A nanobody against an SRPBCC family protein from Zhihengliuella

The starting design is a 114-residue nanobody that sits side-on against its target, using its framework as well as its CDR loops. The target is an SRPBCC family protein from Zhihengliuella, possibly just one domain of it. All the structures and outcomes here are model-based predictions, and none has been tested experimentally.

Target sequence: MSQINISRAVGINAGPDVIRPFLTDFRAWPEWAPLGHLDPALRREYHGAEAGVGAVYEWSGSRETGSGVMTITAITEDHVQIHLEFHEPFKGSSDHTFSLDPVPGRDGSNPKDVTEVTWTMVGFQSGLRGLVAKLFGKLEVRMAEAITQALLDLKYRVEGEEPVGEPDRVRAES

Starting nanobody sequence: QVQLVESGGGLVQAEGSLRLSCLVSGDLFNKYALGWYRQAPGKQREFVARILKDGGTKYADSVRGRFTISKDNSKKTLYLQMGSLQPEDTAVYYCRLYSPDLYWGQGTQVTVSS

Computed backbone of the complex, before any changes:
């Protein structure tokens, strides 16, 4: 049984209560998350709660996009937890945790309403399909890059400021 | 469908005051945070002020003490009271609803002459 662990963080200039709705409404995810939005075969379905715990997102697309289901399983003041089942091209699952940590100011306060958002993904693959994915050698790197870009897009959508010049950078967490 | 319509902009002398309004149509006014942004010519759009559902407020450092954000839930209207205006406050001001679908108003021009 193979396990993939990815963690990336970004600083967002907004408090957790401003950020959380962007994570808990799957209908908003295509605007920032790596869900195959450029795939012309992509279909999206939404079930369960409209947002929050019990919201369900199903997708299907081309072979590269695959298919699966995401469910929001828990929400606290500082975490959003999501379970993802992969159906295609390979069966598997992953657990995703978004941690929302207010960043203290230089004097121990948070005067600019800044949150460090950490996306932690723990993926499991089983059987011979997990071995095939490892033989192609780059799955974890591609997923980490997608998560990094998604966190930058989330930052841009939440903050609402037009970039001038070079984009912000995302830090890796170990 | 939600729409945000700003009003109250105009030309004002330095040290003067203006009050901006943003009428929010639809049912989302009380569900999310609301805020004001501004964009001067050739500059990046920047955060000005935000009011949370529970009434908590935050301000950009450049406007703290001079601007006041408020809302009237019965009128579904967001306000920005701007005092001690300076030429650097000249910009198009936008209201925003912090829903995941990102609703912005069309903007209202504020021009502060010296």
């Amino acid at each position: 049984m193979s396990q993939i662990n990815i963690s990336r963080a970004v600083g967002i200039n907004a408090g957790p209560d401003v950020i959380r709705p962007f994570l808990t409404d799957f209908r908003a995810w295509p605007e920032w998350a790596p869900l195959g939005h450029l795939d012309p075969a992509l279909r999206r379905e939404y079930h369960g709660a409209e947002a929050g715990v019990g919201a369900v997102y199903e997708w299907s697309g081309s072979r590269e996009t695959g298919s699966g289901v995401m469910t929001i399983t828990a929400i606290t003041e500082d975490h959003v937890q999501i379970h993802l089942e992969f159906h295609e091209p390979f069966k598997g699952s992953s657990d995703h945790t978004f941690s929302l940590d207010p960043v203290p100011g230089r004097d121990g306060s948070n005067p600019k309403d800044v949150t460090e958002v950490t996306w932690t993904m723990v993926g499991f693959q089983s059987g011979l399909r997990g071995l095939v994915a490892k033989l192609f050698g780059k799955l974890e790197v591609r997923m980490a890059e997608a998560i990094t870009q998604a966190l930058l897009d989330l930052k841009y959508r939440v903050e609402g400021e037009e970039p001038v010049g070079e984009p912000d950078r995302v830090r890796a967490e170990s | 469908q939600v729409q945000l319509v700003e009003s109250g902009g105009g030309l004002v002398q330095a040290e003067g005051s203006l009050r901006l309004s943003c009428l929010v149509s639809g049912d989302l006014f009380n569900k999310y945070a609301l805020g004001w942004y501004r964009q001067a010519p050739g500059k990046q759009r920047e955060f000005v002020a935000r009011i949370l559902k529970d009434g908590g407020t935050k301000y950009a450092d450049s406007v703290r003490g001079r601007f006041t954000i408020s809302k009237d839930n019965s009128k579904k209207t967001l306000y920005l009271q701007m005092g001690s205006l300076q030429p650097e406050d000249t910009a198009v001001y936008y209201c925003r609803l912090y829903s995941p679908d990102l609703y912005w108003g069309q903007g209202t021009q504020v021009t502060v002459s010296s």

Numbering runs sequentially along each chain, without an antibody scheme. The binder's framework lies along the end of a target helix and the loop that follows it. Binder Tyr37, Arg45 and Gln44 hydrogen-bond to the backbone of target Glu159, Gly160 and Glu162, respectively, while the backbone of binder Phe47 bonds to target Glu161 and binder Trp104 rests on target Gly160. From CDR3, Arg96 bonds to the backbone of target Arg157 and Val158. CDR1 and CDR3 also cover a helical patch made of target Val18, Pro21, Phe22 and Ala28, and CDR2 reaches the target's loop residues Ala14 and Asp113. Each variant is built on the running best, initially this design, and compared with it.

Arg50Met replaces a CDR2 arginine that rests against target Ala14. Upon this substitution, the complex is predicted to form far less readily, and the binder has no reliable placement on the target. Methionine keeps much of arginine's length but has neither its charge nor its hydrogen-bond donors, so a long nonpolar chain is apparently not enough here.

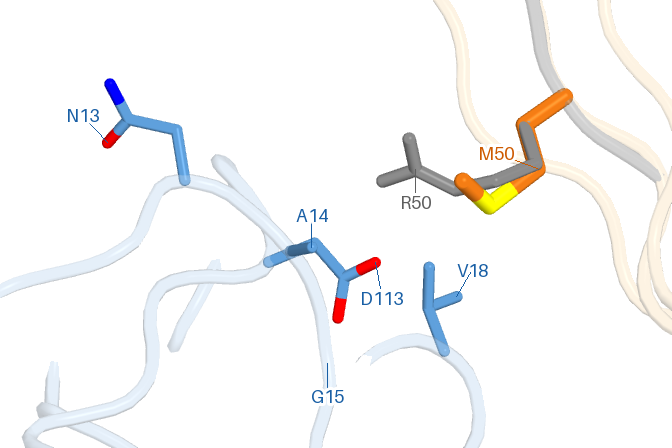
Arg50Met, laid onto the earlier design's pose, with the old side chain in gray, the new one in orange and target residues including Asn13, Ala14 and Asp113 in blue. The close-ups each come from a single predicted structure, whose polar contacts are dashed; some don't hold up in repeat predictions, and the text doesn't count them.

Lys58Arg changes the CDR2 lysine that lies against target Asp113. The binder bearing it is predicted to perform about like the running best. The arginine keeps the contact and forms a salt bridge with Asp113, but it probably adds little where a positive side chain already faced the acid. Lys58 stays.

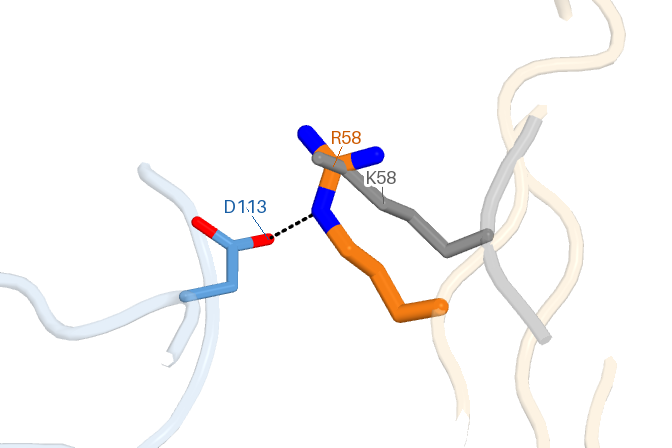
Lys58Arg beside target Asp113.

Arg50Leu puts a branched hydrophobic residue in place of the arginine on target Ala14. With this variant, predicted affinity falls far below that of the running best, and no dependable pose emerges. Leucine might seem a natural partner for alanine, but its failure alongside methionine suggests that the arginine supplies more than nonpolar contact.

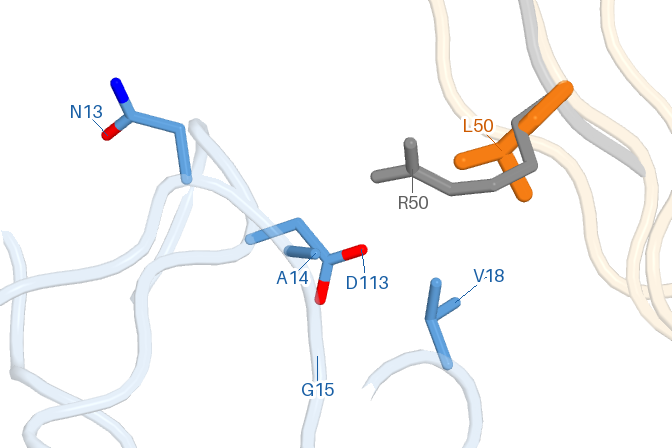
Arg50Leu, laid onto the earlier design's pose, near target Ala14, Val18 and Asp113.

Arg50Asn gives the same position, next to target Ala14, a short polar side chain. The computed outcome for engagement of the target is a large loss, with the pose again uncertain. Asparagine can donate hydrogen bonds, but it is neutral and has little reach. All three replacements remove the positively charged tip, which likely matters with target Asp113 nearby. Arg50 is retained.

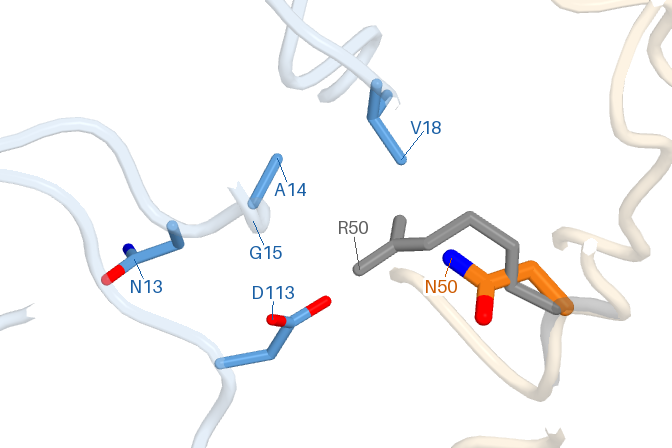
Arg50Asn, laid onto the earlier design's pose, near target Asn13, Ala14 and Asp113.

Ser99Ala removes the hydroxyl from a CDR3 serine that only grazes target Phe22. Bearing this substitution, the binder is expected to bind with essentially unchanged strength. Alanine brushes Phe22 just as lightly, so the hydroxyl seems to contribute little. The running best keeps its serine.

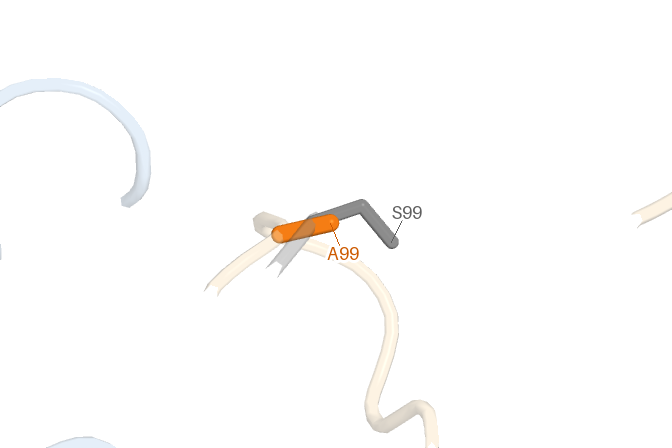
Ser99Ala, with no target residue close enough to be drawn.

Tyr32Phe and Pro100Phe come together. In CDR1, Tyr32 leans on target Pro21, and in CDR3, Pro100 nestles against target Pro21, Phe22 and Ala28. The predicted affinity of this variant, set against the running best, comes out far behind, and the model cannot place it with confidence. A phenyl ring may be too bulky for the proline's niche, but the lost tyrosine hydroxyl could also matter, and the pair does not separate the two.

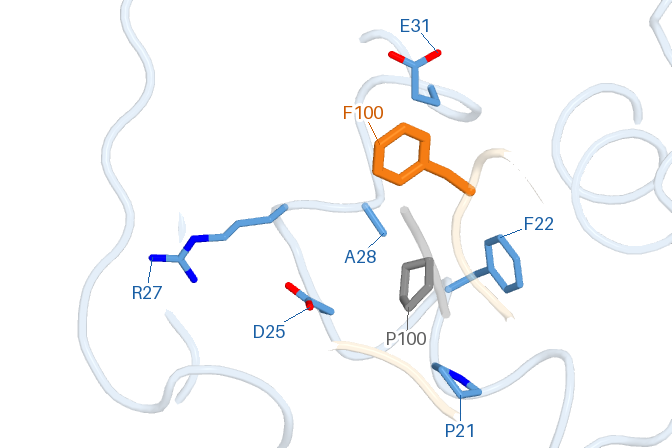
Pro100Phe among target residues including Pro21, Phe22 and Ala28.

Tyr98Leu and Ser99Arg alter neighbours in CDR3, where the tyrosine covers target Val18 and the serine skims target Phe22. Upon these substitutions, the complex is predicted to form much less readily, with no well-defined pose. Either losing the broad aromatic ring or forcing a long charged chain next to a hydrophobic patch could be responsible.

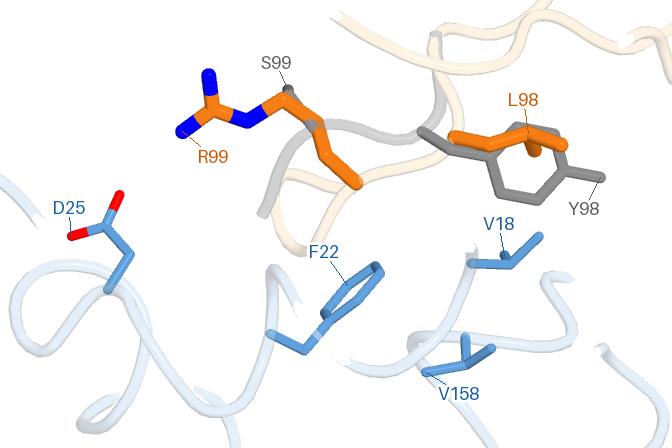
Tyr98Leu and Ser99Arg, laid onto the earlier design's pose, with target Val18, Phe22, Asp25 and Val158.

Pro100Val changes only the proline that meets target Pro21, Phe22 and Ala28. The binder bearing it is predicted to underperform the running best by a wide margin, and its placement becomes unreliable. Valine is hydrophobic and close to proline in size, so the loss points to the ring itself, which restrains the backbone and may hold CDR3 in shape.

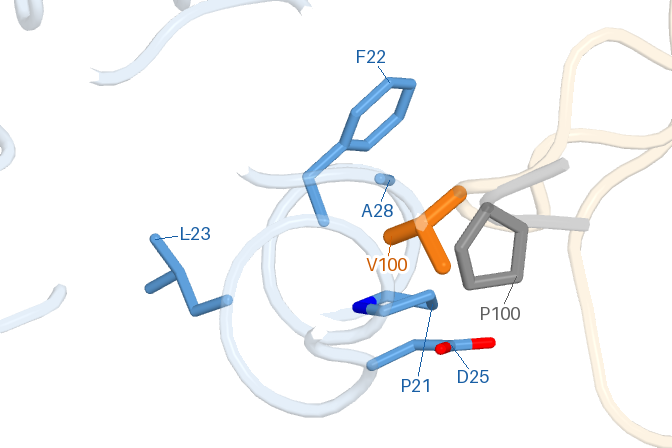
Pro100Val with target residues including Pro21, Phe22 and Ala28.

Asn30Ser in CDR1 and Gly56Asp in CDR2 replace residues with no consistent contact to the target. For this variant, computed affinity drops sharply relative to the running best, and no convincing pose remains. The contacts do not explain this. A change in loop shape or the added negative charge on an acidic target might, but neither substitution can be singled out.

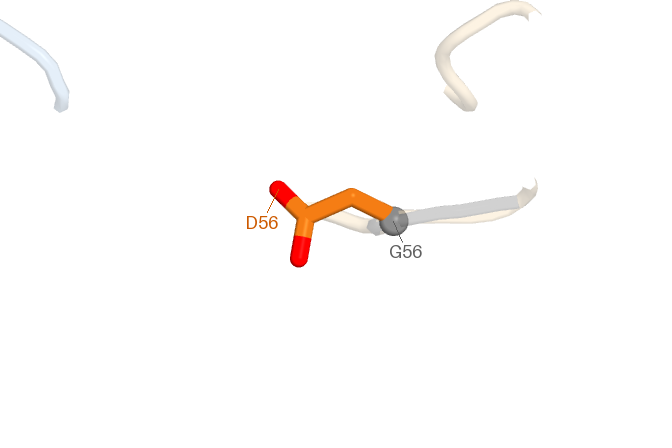
Gly56Asp, laid onto the earlier design's pose, with no target residue close enough to be drawn.

Ala33Pro and Pro100Glu change a CDR1 alanine that lightly touches target Val18 and the CDR3 proline on target Pro21, Phe22 and Ala28. The predicted outcome for engagement is a large loss, without a settled binding position. Glutamate gives up the ring and brings an acid to a nonpolar patch near target Asp25, while the new proline could distort CDR1. Either or both may be at fault.

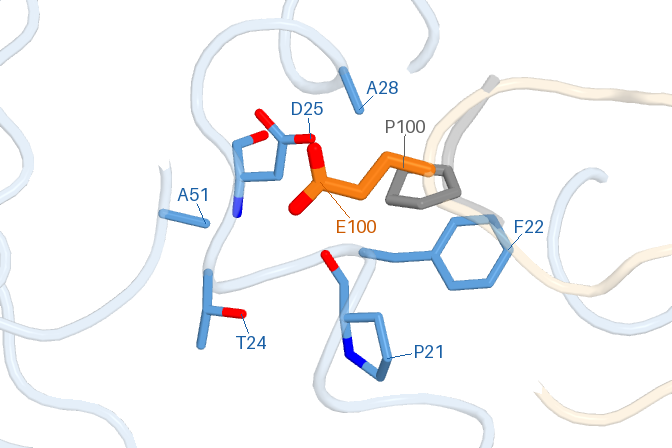
Pro100Glu, laid onto the earlier design's pose, near target Pro21, Phe22, Asp25 and Ala28.

Pro100Ala reduces the residue facing target Pro21, Phe22 and Ala28 to a methyl group. Bearing this substitution, the binder is expected to bind far less strongly, and its pose is again poorly defined. Alanine is unlikely to crowd anything. Taken with valine, it suggests that the site needs proline's particular shape and stiffness. The starting design remains the running best.

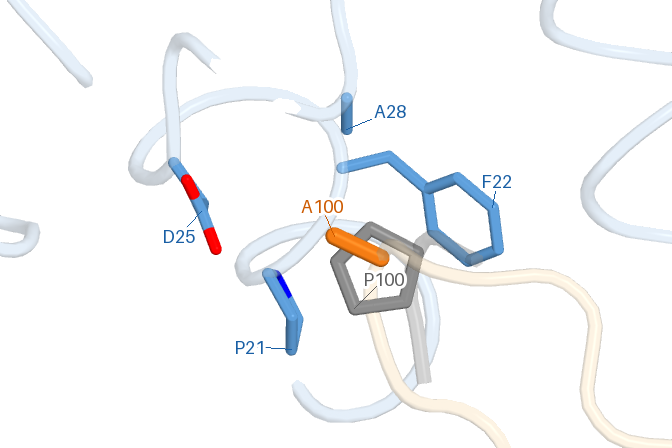
Pro100Ala with target Pro21, Phe22, Asp25 and Ala28.

Leu102Gln replaces a CDR3 leucine that lies against target Arg157. The predicted affinity of this variant, set against the running best, comes out ahead. The glutamine makes only slight contact with Arg157, and elsewhere binder Asp54 comes close to target Asp17, a pairing of like charges. Neither change accounts for the gain, although a polar amide may suit the surroundings of an arginine better than leucine does. This variant becomes the running best.

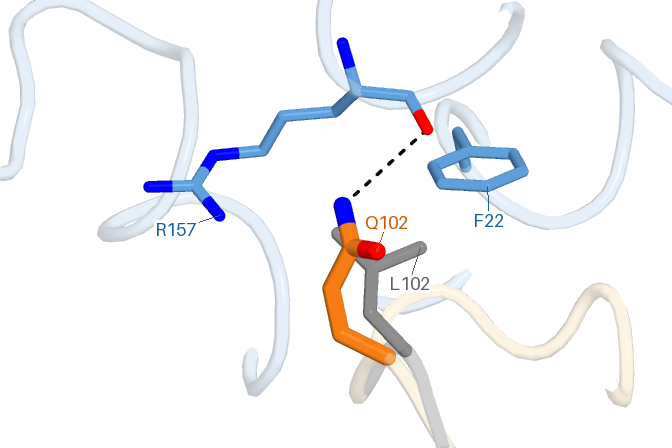
Leu102Gln near target Phe22 and Arg157.

Ala33Pro is now made alone on the Gln102 background, changing the alanine that grazes target Val18. Upon this substitution, the complex is predicted to form far less readily. Yet the proline presses more fully on Val18, and binder Asp54 is no longer close to target Asp17, so the contacts do not explain the loss. Proline lacks a backbone amide hydrogen and may strain the end of CDR1. It could therefore also have contributed to the loss seen with Pro100Glu. Ala33 stays.

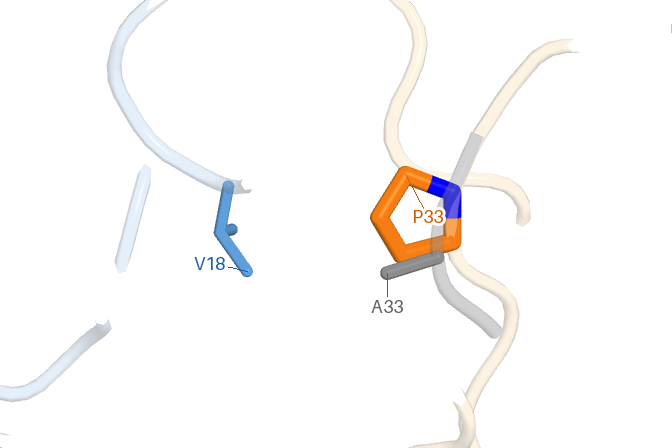
Ala33Pro beside target Val18.

Asp101Val removes a CDR3 acid that has no lasting contact with the target. The binder bearing it is predicted to outperform the running best. Valine makes no lasting contact either, but the neighbouring Pro100 now touches target Asp25. Meanwhile, binder Gln44 stops packing against target Glu162, and binder Lys58 loses a hydrogen bond to the backbone of target Asp113. Removing a negative charge near Asp25 plausibly lets CDR3 settle closer. Val101 is carried forward with Gln102.

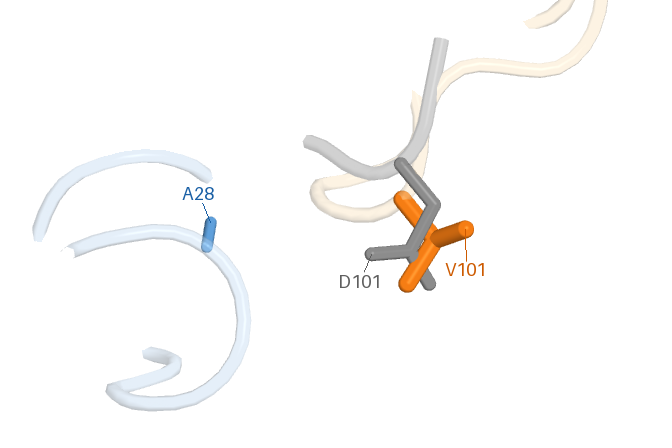
Asp101Val near target Ala28.

Gly56Ser in CDR2 and Val101Tyr in CDR3 change two residues that do not regularly touch the target. With this variant, predicted affinity increases relative to the running best. Ser56 still makes no regular contact, whereas Tyr101 lies against target Asp25 and Ala28 and hydrogen-bonds to Asp25. Binder Pro100 gives up its contact with Asp25, Gln102 packs against target Arg157, and Gln44 gains contact with target Val164. Tyrosine's ring and hydroxyl suit this partly polar edge, making it the likelier contributor, though the serine's share is not isolated. Both substitutions are kept.

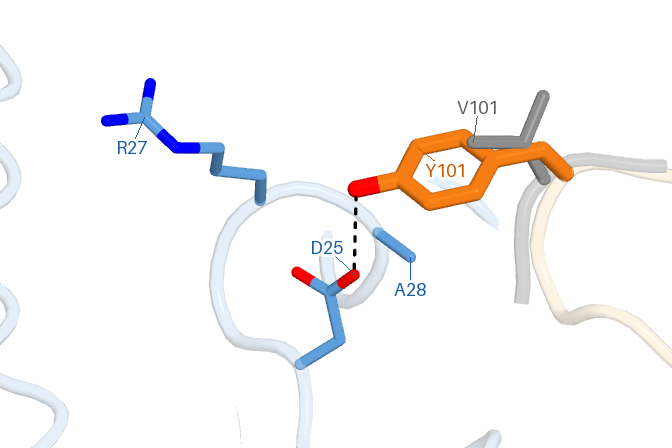
Val101Tyr with target Asp25, Arg27 and Ala28.

That variant is the best design overall. It differs from the start by Gly56Ser, Asp101Tyr and Leu102Gln, is predicted to bind far better, and has a confidently modelled interface. In it, binder Arg50 forms a salt bridge with target Asp113, hydrogen-bonds to the backbone of target Asn13 and rests on target Ala14 and Val18, which fits the poor showing of its replacements.

Final nanobody sequence: QVQLVESGGGLVQAEGSLRLSCLVSGDLFNKYALGWYRQAPGKQREFVARILKDGSTKYADSVRGRFTISKDNSKKTLYLQMGSLQPEDTAVYYCRLYSPYQYWGQGTQVTVSS

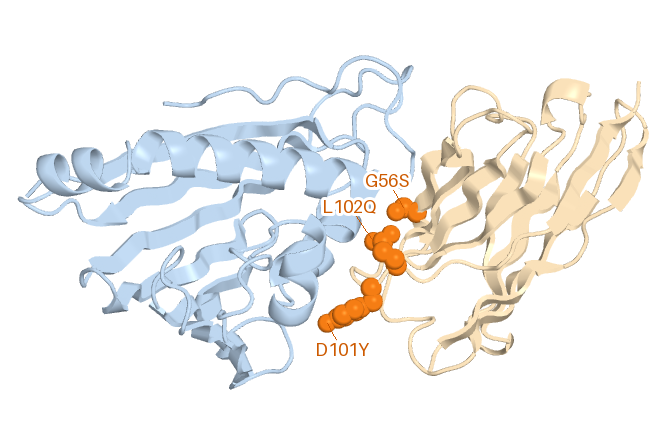
The whole final complex, with the target in pale blue, the binder in pale orange and the side chains that differ from the start as orange spheres.

For this target, the predictions favor a binder that keeps Arg50 reaching toward target Asp113 and Pro100 seated on target Pro21, Phe22 and Ala28. Binder Tyr32 and Tyr98 cover target Pro21 and Val18, though each was changed only as part of a pair. Binder Tyr37, Gln44, Arg45, Phe47, Arg96 and Trp104 hold the target stretch from Arg157 to Val164, largely through hydrogen bonds to its backbone, and were never varied. Binder position 101 does better uncharged, with tyrosine able to bond to target Asp25, and position 102 prefers glutamine to leucine beside target Arg157. Lysine or arginine serves at binder position 58, and serine or alanine at 99. The things to avoid are a neutral residue at binder position 50, a replacement for the proline at 100, a proline at 33 and an acid facing target Asp25.